How does a small protein grip a surface where oily side chains lie among charged and polar ones? It has to cover the hydrophobic patches while offering partners to the polar groups it takes away from water. Here that surface is made of strands, loops and a short helix on an MSP domain-containing protein from Caenorhabditis, and the binder is a 90-residue minibinder.

Target sequence: MSLTVEPASCTIPANGGSSNLKILNSGTDKLIFKIKSSNNKDYRIQPVFGNVDPSESKEVTVIRLSGLPKEDKIVIHFDTAPVDASDASTAFATVTTAGTFTIPMSAT

Starting binder: SIMLERFIEALEKLKKKLPKKFAIDIDEDEYYVIGVFFNDGKDINQYIIYLPKDASNEEIRKAIKEVVDFFNKFSDELKELLKKLEAVAN

All the structures and outcomes below come from computation, and none from the bench. Substitutions are always in the binder, and each mutant is built on the running best and compared with it.

Q: What does I44V+Y50D do to the starting design?

A: Computed binding goes down sharply. In the starting binder's third strand, Ile44 rests against target Gly50 and Phe92, while Tyr50 lies against target Asn40 and Arg44 and hydrogen-bonds to the backbone of target Ile45. Both replacements are smaller, and one adds a charge. The mutant cannot be placed reliably on the target, so its contacts cannot say which change matters.

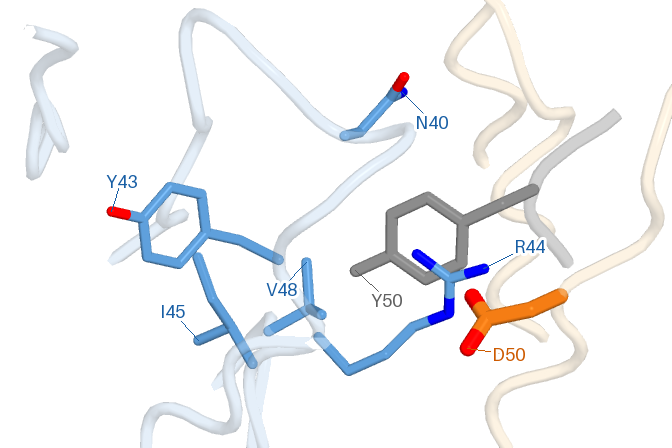
Y50D is shown near target Asn40, Arg44 and Ile45, with the old side chain in gray, the new one in orange and target residues in blue. These views use one predicted model apiece and draw its polar contacts as dashes; the text counts only contacts that most of the models share.

Q: How does F37Y+I48F fare?

A: It underperforms badly in silico. Binder Phe37, in the second strand, touches target Phe49 and Phe92, but Tyr37 keeps only Phe49. In the third strand, the new Phe48 retains its contact with target Val48 and also reaches Phe49, while binder Gln46 loses its hydrogen bond to the Val48 backbone. The added bulk may unsettle the fit.

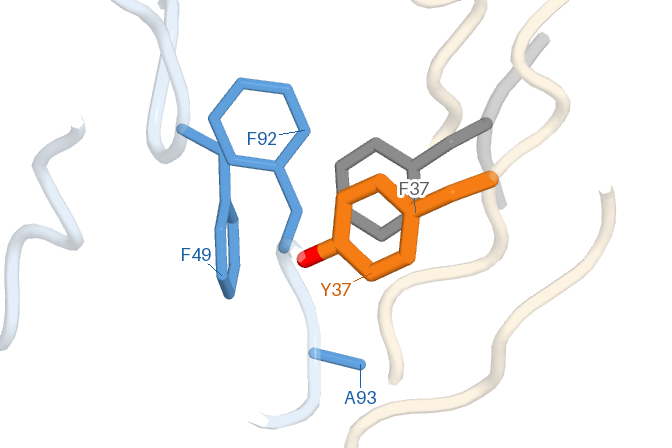
F37Y is shown with target Phe49 and Phe92.

Q: What about F37Y alone?

A: The calculation disfavors it, though less severely. Tyr37 touches both target phenylalanines, but binder Ile44 moves from target Gly50 to Phe49, and binder Asp25 loses contact with Phe49. The added hydroxyl may disturb the local packing in this setting.

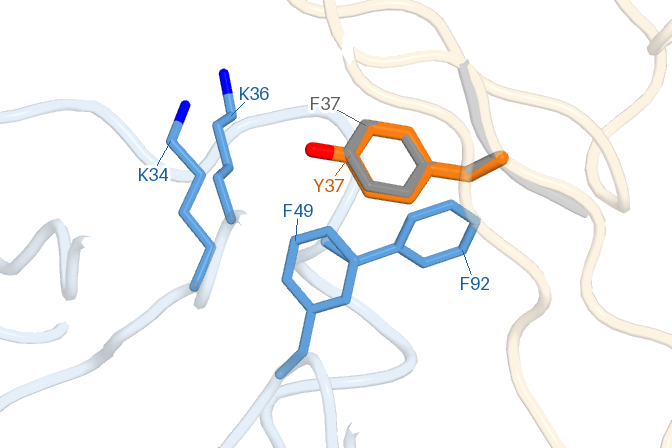
F37Y is shown with target Lys34, Phe49 and Phe92, with the old binder laid onto the new pose.

Q: What follows from K21L+Q46M?

A: The mutant is predicted to bind more weakly. Binder Gln46 touches target Pro47 and hydrogen-bonds to the backbone of Val48 and Phe49. Methionine has no amide to make those bonds and simply leans on Phe49. In a binder loop, Leu21 meets target Ser86 where lysine only grazed Ala88, but neighboring Lys20 loses its backbone hydrogen bond to Ala88. Either substitution could be responsible.

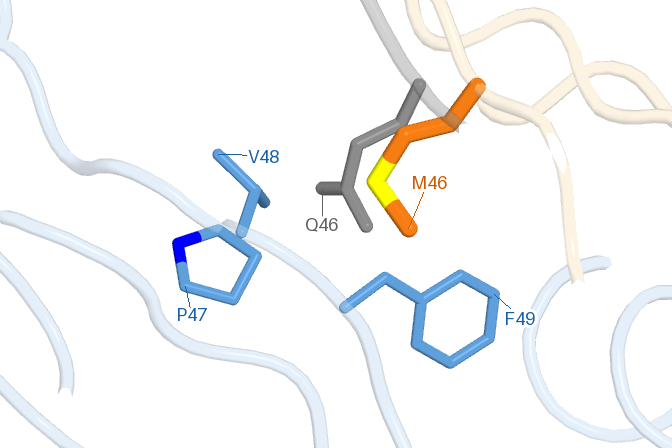
Q46M is shown with target Pro47, Val48 and Phe49.

Q: How does D25A+Y50N compare?

A: It is computed to be highly unfavorable. Alanine removes the charge that pairs Asp25, in the binder's first strand, with target Lys34, and asparagine has much less reach than Tyr50. No dependable bound structure emerges, and the two effects cannot be separated.

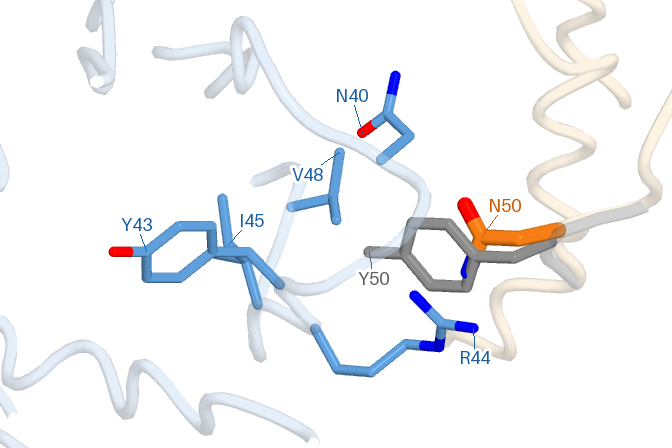
Y50N is shown near target Asn40, Arg44 and Ile45, with the mutant laid onto the earlier design's pose.

Q: What happens with Y31W?

A: Computed binding goes up, and this becomes the running best. At this binder loop position, tryptophan meets the same target residues as tyrosine, Asn40 and Lys41. The contacts do not explain the gain, although a broader ring could cover more of the asparagine and of the lysine's hydrocarbon stem.

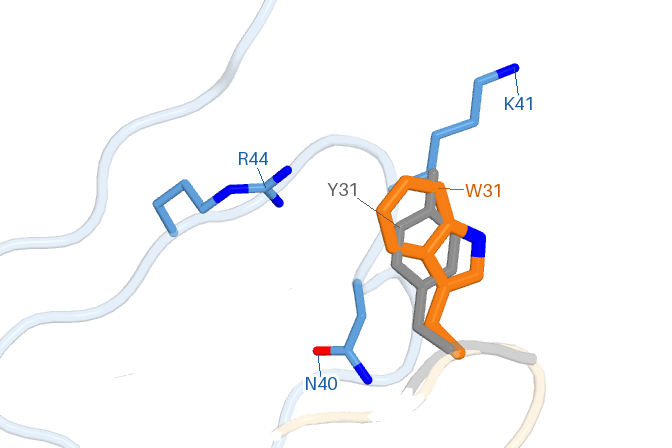
Y31W is shown with target Asn40, Lys41 and Arg44.

Q: With Trp31 in place, what does D25Q+I48L do?

A: It underperforms in silico. Binder Leu48 touches target Val48 just as isoleucine did. Neutral Gln25 lies against target Phe92 but has no salt bridge to Lys34, and binder Asp27 loses its bridge to that lysine too. The missing charge pairs are a plausible cause, though neither substitution is tested alone.

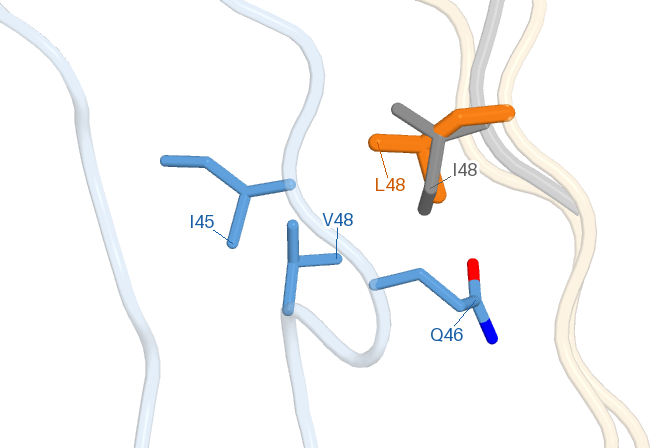
I48L is shown with target Ile45, Gln46 and Val48.

Q: What is the result of I44V+Y50F?

A: The calculation strongly disfavors the pair. Binder Val44 touches target Phe49 instead of Gly50. Binder Phe50 stays against target Arg44 but loses both the Asn40 contact and the hydrogen bond to the Ile45 backbone.

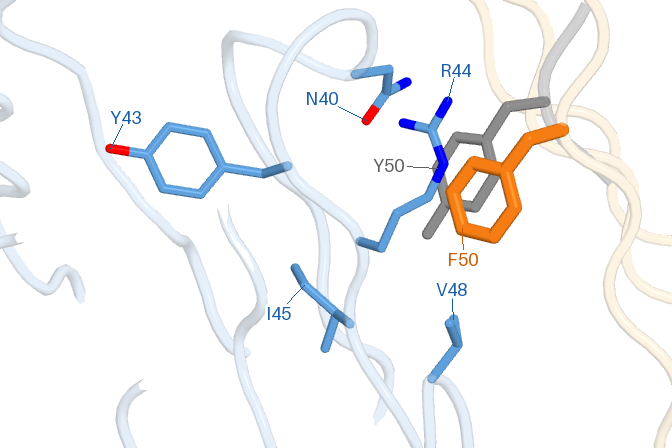
Y50F, from the double mutant, is shown near target Asn40, Arg44 and Ile45.

Q: And Y50F by itself?

A: This mutant is also predicted to bind far more weakly, so I44V is not needed for a large drop. Removing only the hydroxyl again costs the Asn40 contact and the Ile45 hydrogen bond. Farther away, binder Asp27 parts from target Lys34. The hydroxyl appears to act as an anchor that helps position the rest of the interface.

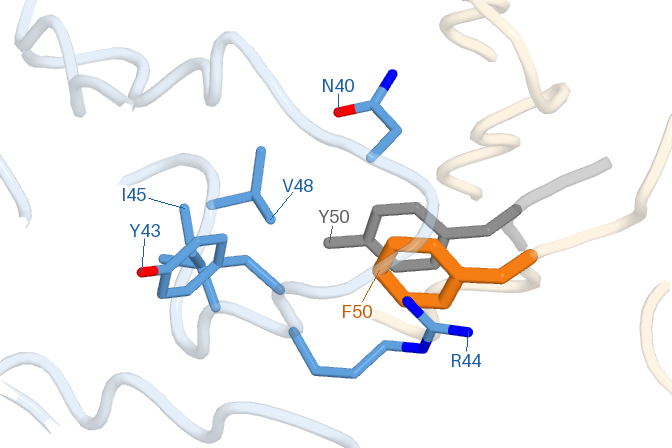
Y50F is shown near target Asn40, Arg44 and Ile45.

Q: How does Y50D do alone?

A: Computed binding drops steeply. Binder Asp50 forms a salt bridge with target Arg44, but the Ile45 hydrogen bond, the Asn40 contact and the bridge from binder Asp27 to Lys34 all disappear. A new charge pair apparently cannot replace a ring that carries a hydrogen-bond donor to the target backbone.

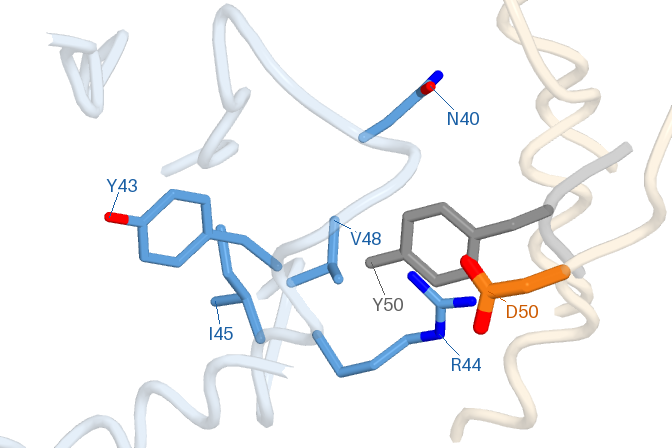
Y50D is shown with target Asn40, Arg44 and Ile45.

Q: What does F37Y+N39L bring?

A: It outperforms the running best in silico, and both substitutions are carried forward. In the binder's second strand, Asn39 hydrogen-bonds to the backbone of target Ala85, whereas Leu39 nestles against Ser86 and Ala88. Tyr37 keeps both target phenylalanines, and binder Lys21 and Asp25 pick up Ser86 and Phe92, respectively. Since F37Y alone was disfavored earlier, the leucine's nonpolar contact is the likelier source of the gain, but N39L is never tested separately.

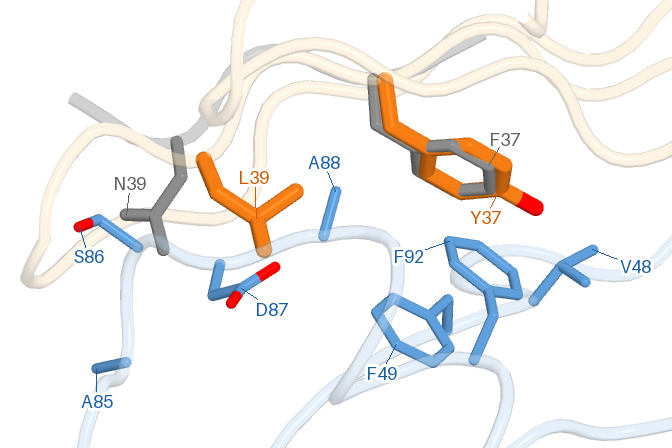
N39L and F37Y are shown with target Phe49, Ser86, Ala88 and Phe92.

Q: Where does D25L leave this design?

A: The substitution is computed to be very unfavorable. Binder Leu25 still touches target Phe92 but cannot form a salt bridge with Lys34. Binder Lys20 also loses a bridge to target Asp84. Together with the alanine and glutamine mutants, this suggests that position 25 needs its negative charge.

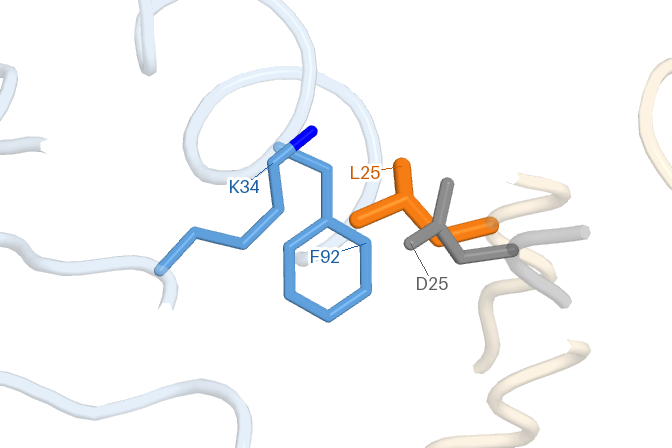
D25L is shown with target Lys34 and Phe92.

Q: What is the effect of L39E?

A: Computed binding goes down. Binder Glu39 only brushes target Ala85, Ser86 and Ala88, giving up leucine's closer fit, and the bridge from binder Lys20 to target Asp84 is lost. A carboxylate is probably ill suited to small, uncharged side chains flanked by target Asp84 and Asp87.

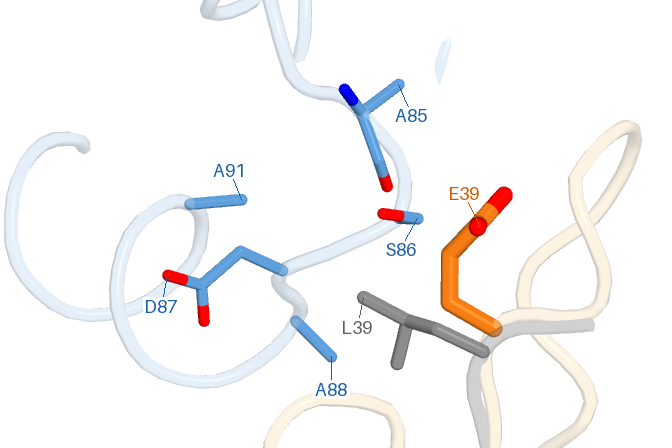
L39E is shown with target Ala85, Ser86 and Ala88.

Q: How does A23Y+F38Y turn out?

A: The calculation favors it, making it the new running best. In the binder's first strand, Ala23 touches only target Phe92, while Tyr23 spans Ala88, Ser89 and Phe92 on the target's helix. Binder position 38 has no lasting target contact with either side chain. Elsewhere, binder Glu30 meets target Lys41 and Trp31 gains a backbone hydrogen bond to Asn40, although Tyr50 slips off Asn40. The wider coverage of the helix is a reasonable explanation, but a contribution from Tyr38 cannot be excluded.

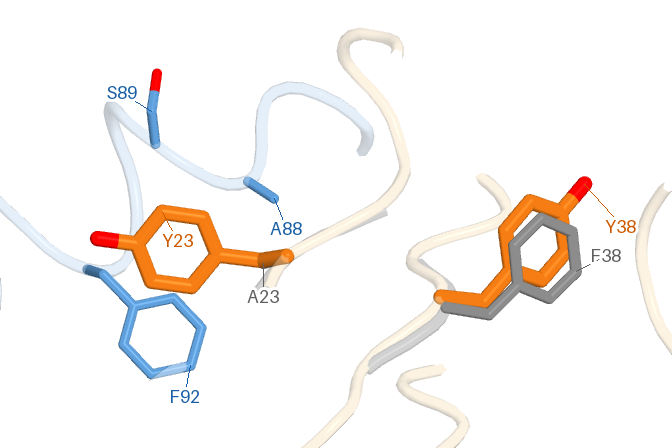
A23Y, from the A23Y+F38Y mutant, is shown with target Ala88, Ser89 and Phe92.

Q: What does Y23I do?

A: It underperforms by a wide margin in silico. Binder Ile23 keeps target Ser89 and Phe92 but misses Ala88. Binder Lys20 loses its Asp84 salt bridge, its Asp87 contact and its backbone hydrogen bond to Ala88, and a new bridge from binder Asp27 to target Lys36 does not compensate. Hydrophobicity alone seems insufficient here.

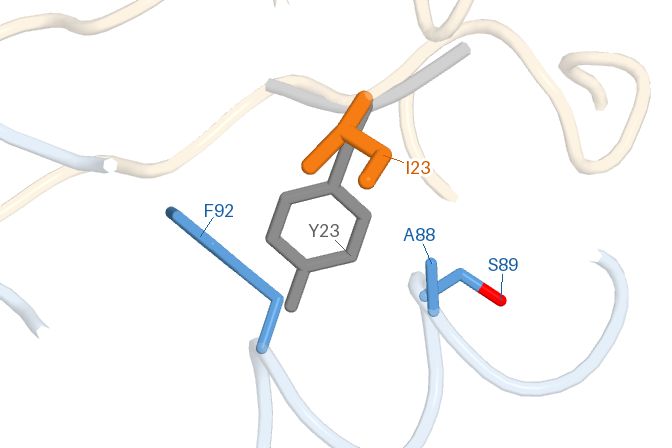
Y23I is shown with target Ala88, Ser89 and Phe92.

Q: What about Y23K?

A: The mutant is predicted to bind much more weakly. Binder Lys23 touches only target Phe92, and Lys20 loses the same interactions as in the isoleucine mutant. Tyrosine's flat ring may sit against the helix in a way that also keeps the nearby binder loop in place.

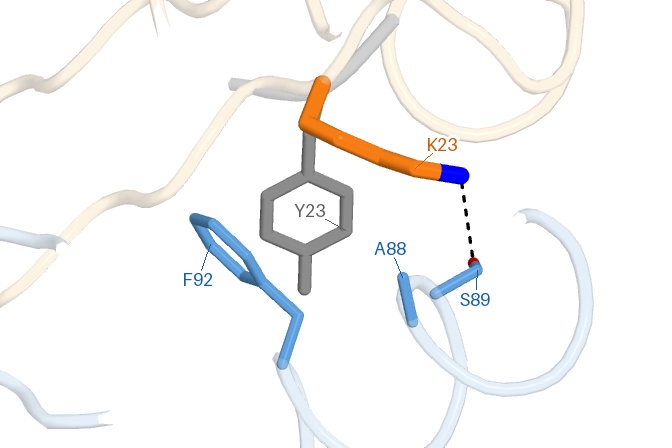
Y23K is shown with target Ala88, Ser89 and Phe92.

The best design overall carries A23Y+Y31W+F37Y+F38Y+N39L. It far outperforms the starting binder in silico, and its interface is predicted with confidence.

Final binder: SIMLERFIEALEKLKKKLPKKFYIDIDEDEWYVIGVYYLDGKDINQYIIYLPKDASNEEIRKAIKEVVDFFNKFSDELKELLKKLEAVAN

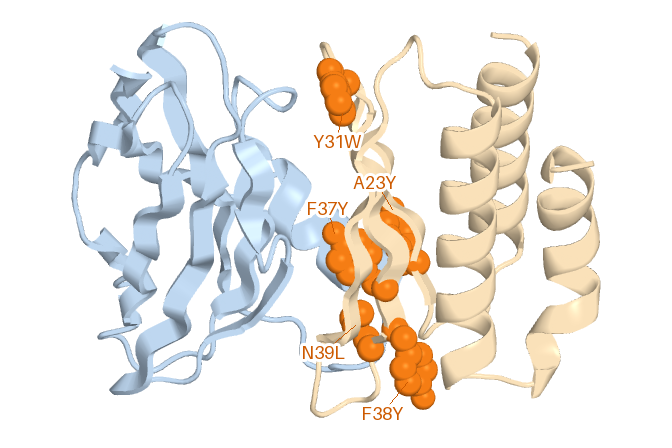
The whole final complex is shown with the target in pale blue, the binder in pale orange and the side chains that differ from the start as orange spheres.

For this target, the predictions most clearly favor a tyrosine at binder position 50, lying against target Arg44 and hydrogen-bonding to the Ile45 backbone, and an aspartate at 25, which joins Asp27 in pairing with target Lys34. They also favor broad aromatic side chains at two sites: Tyr23 along the target's helix and Trp31 over target Asn40 and Lys41. Position 39 does better with leucine than with glutamate beside target Ser86 and Ala88.

The support is less direct for binder Gln46, which bonds to the backbone of target Val48 and Phe49, for the isoleucines at 44 and 48, and for the hold of Lys20 on target Asp84, Asp87 and Ala88. A ring at binder position 37 meets target Phe49 and Phe92, but its hydroxyl has no demonstrated benefit. The calculations argue against removing the hydroxyl or ring at 50, neutralizing 25, placing a negative charge at 39, or exchanging the tyrosine at 23 for a branched or charged side chain.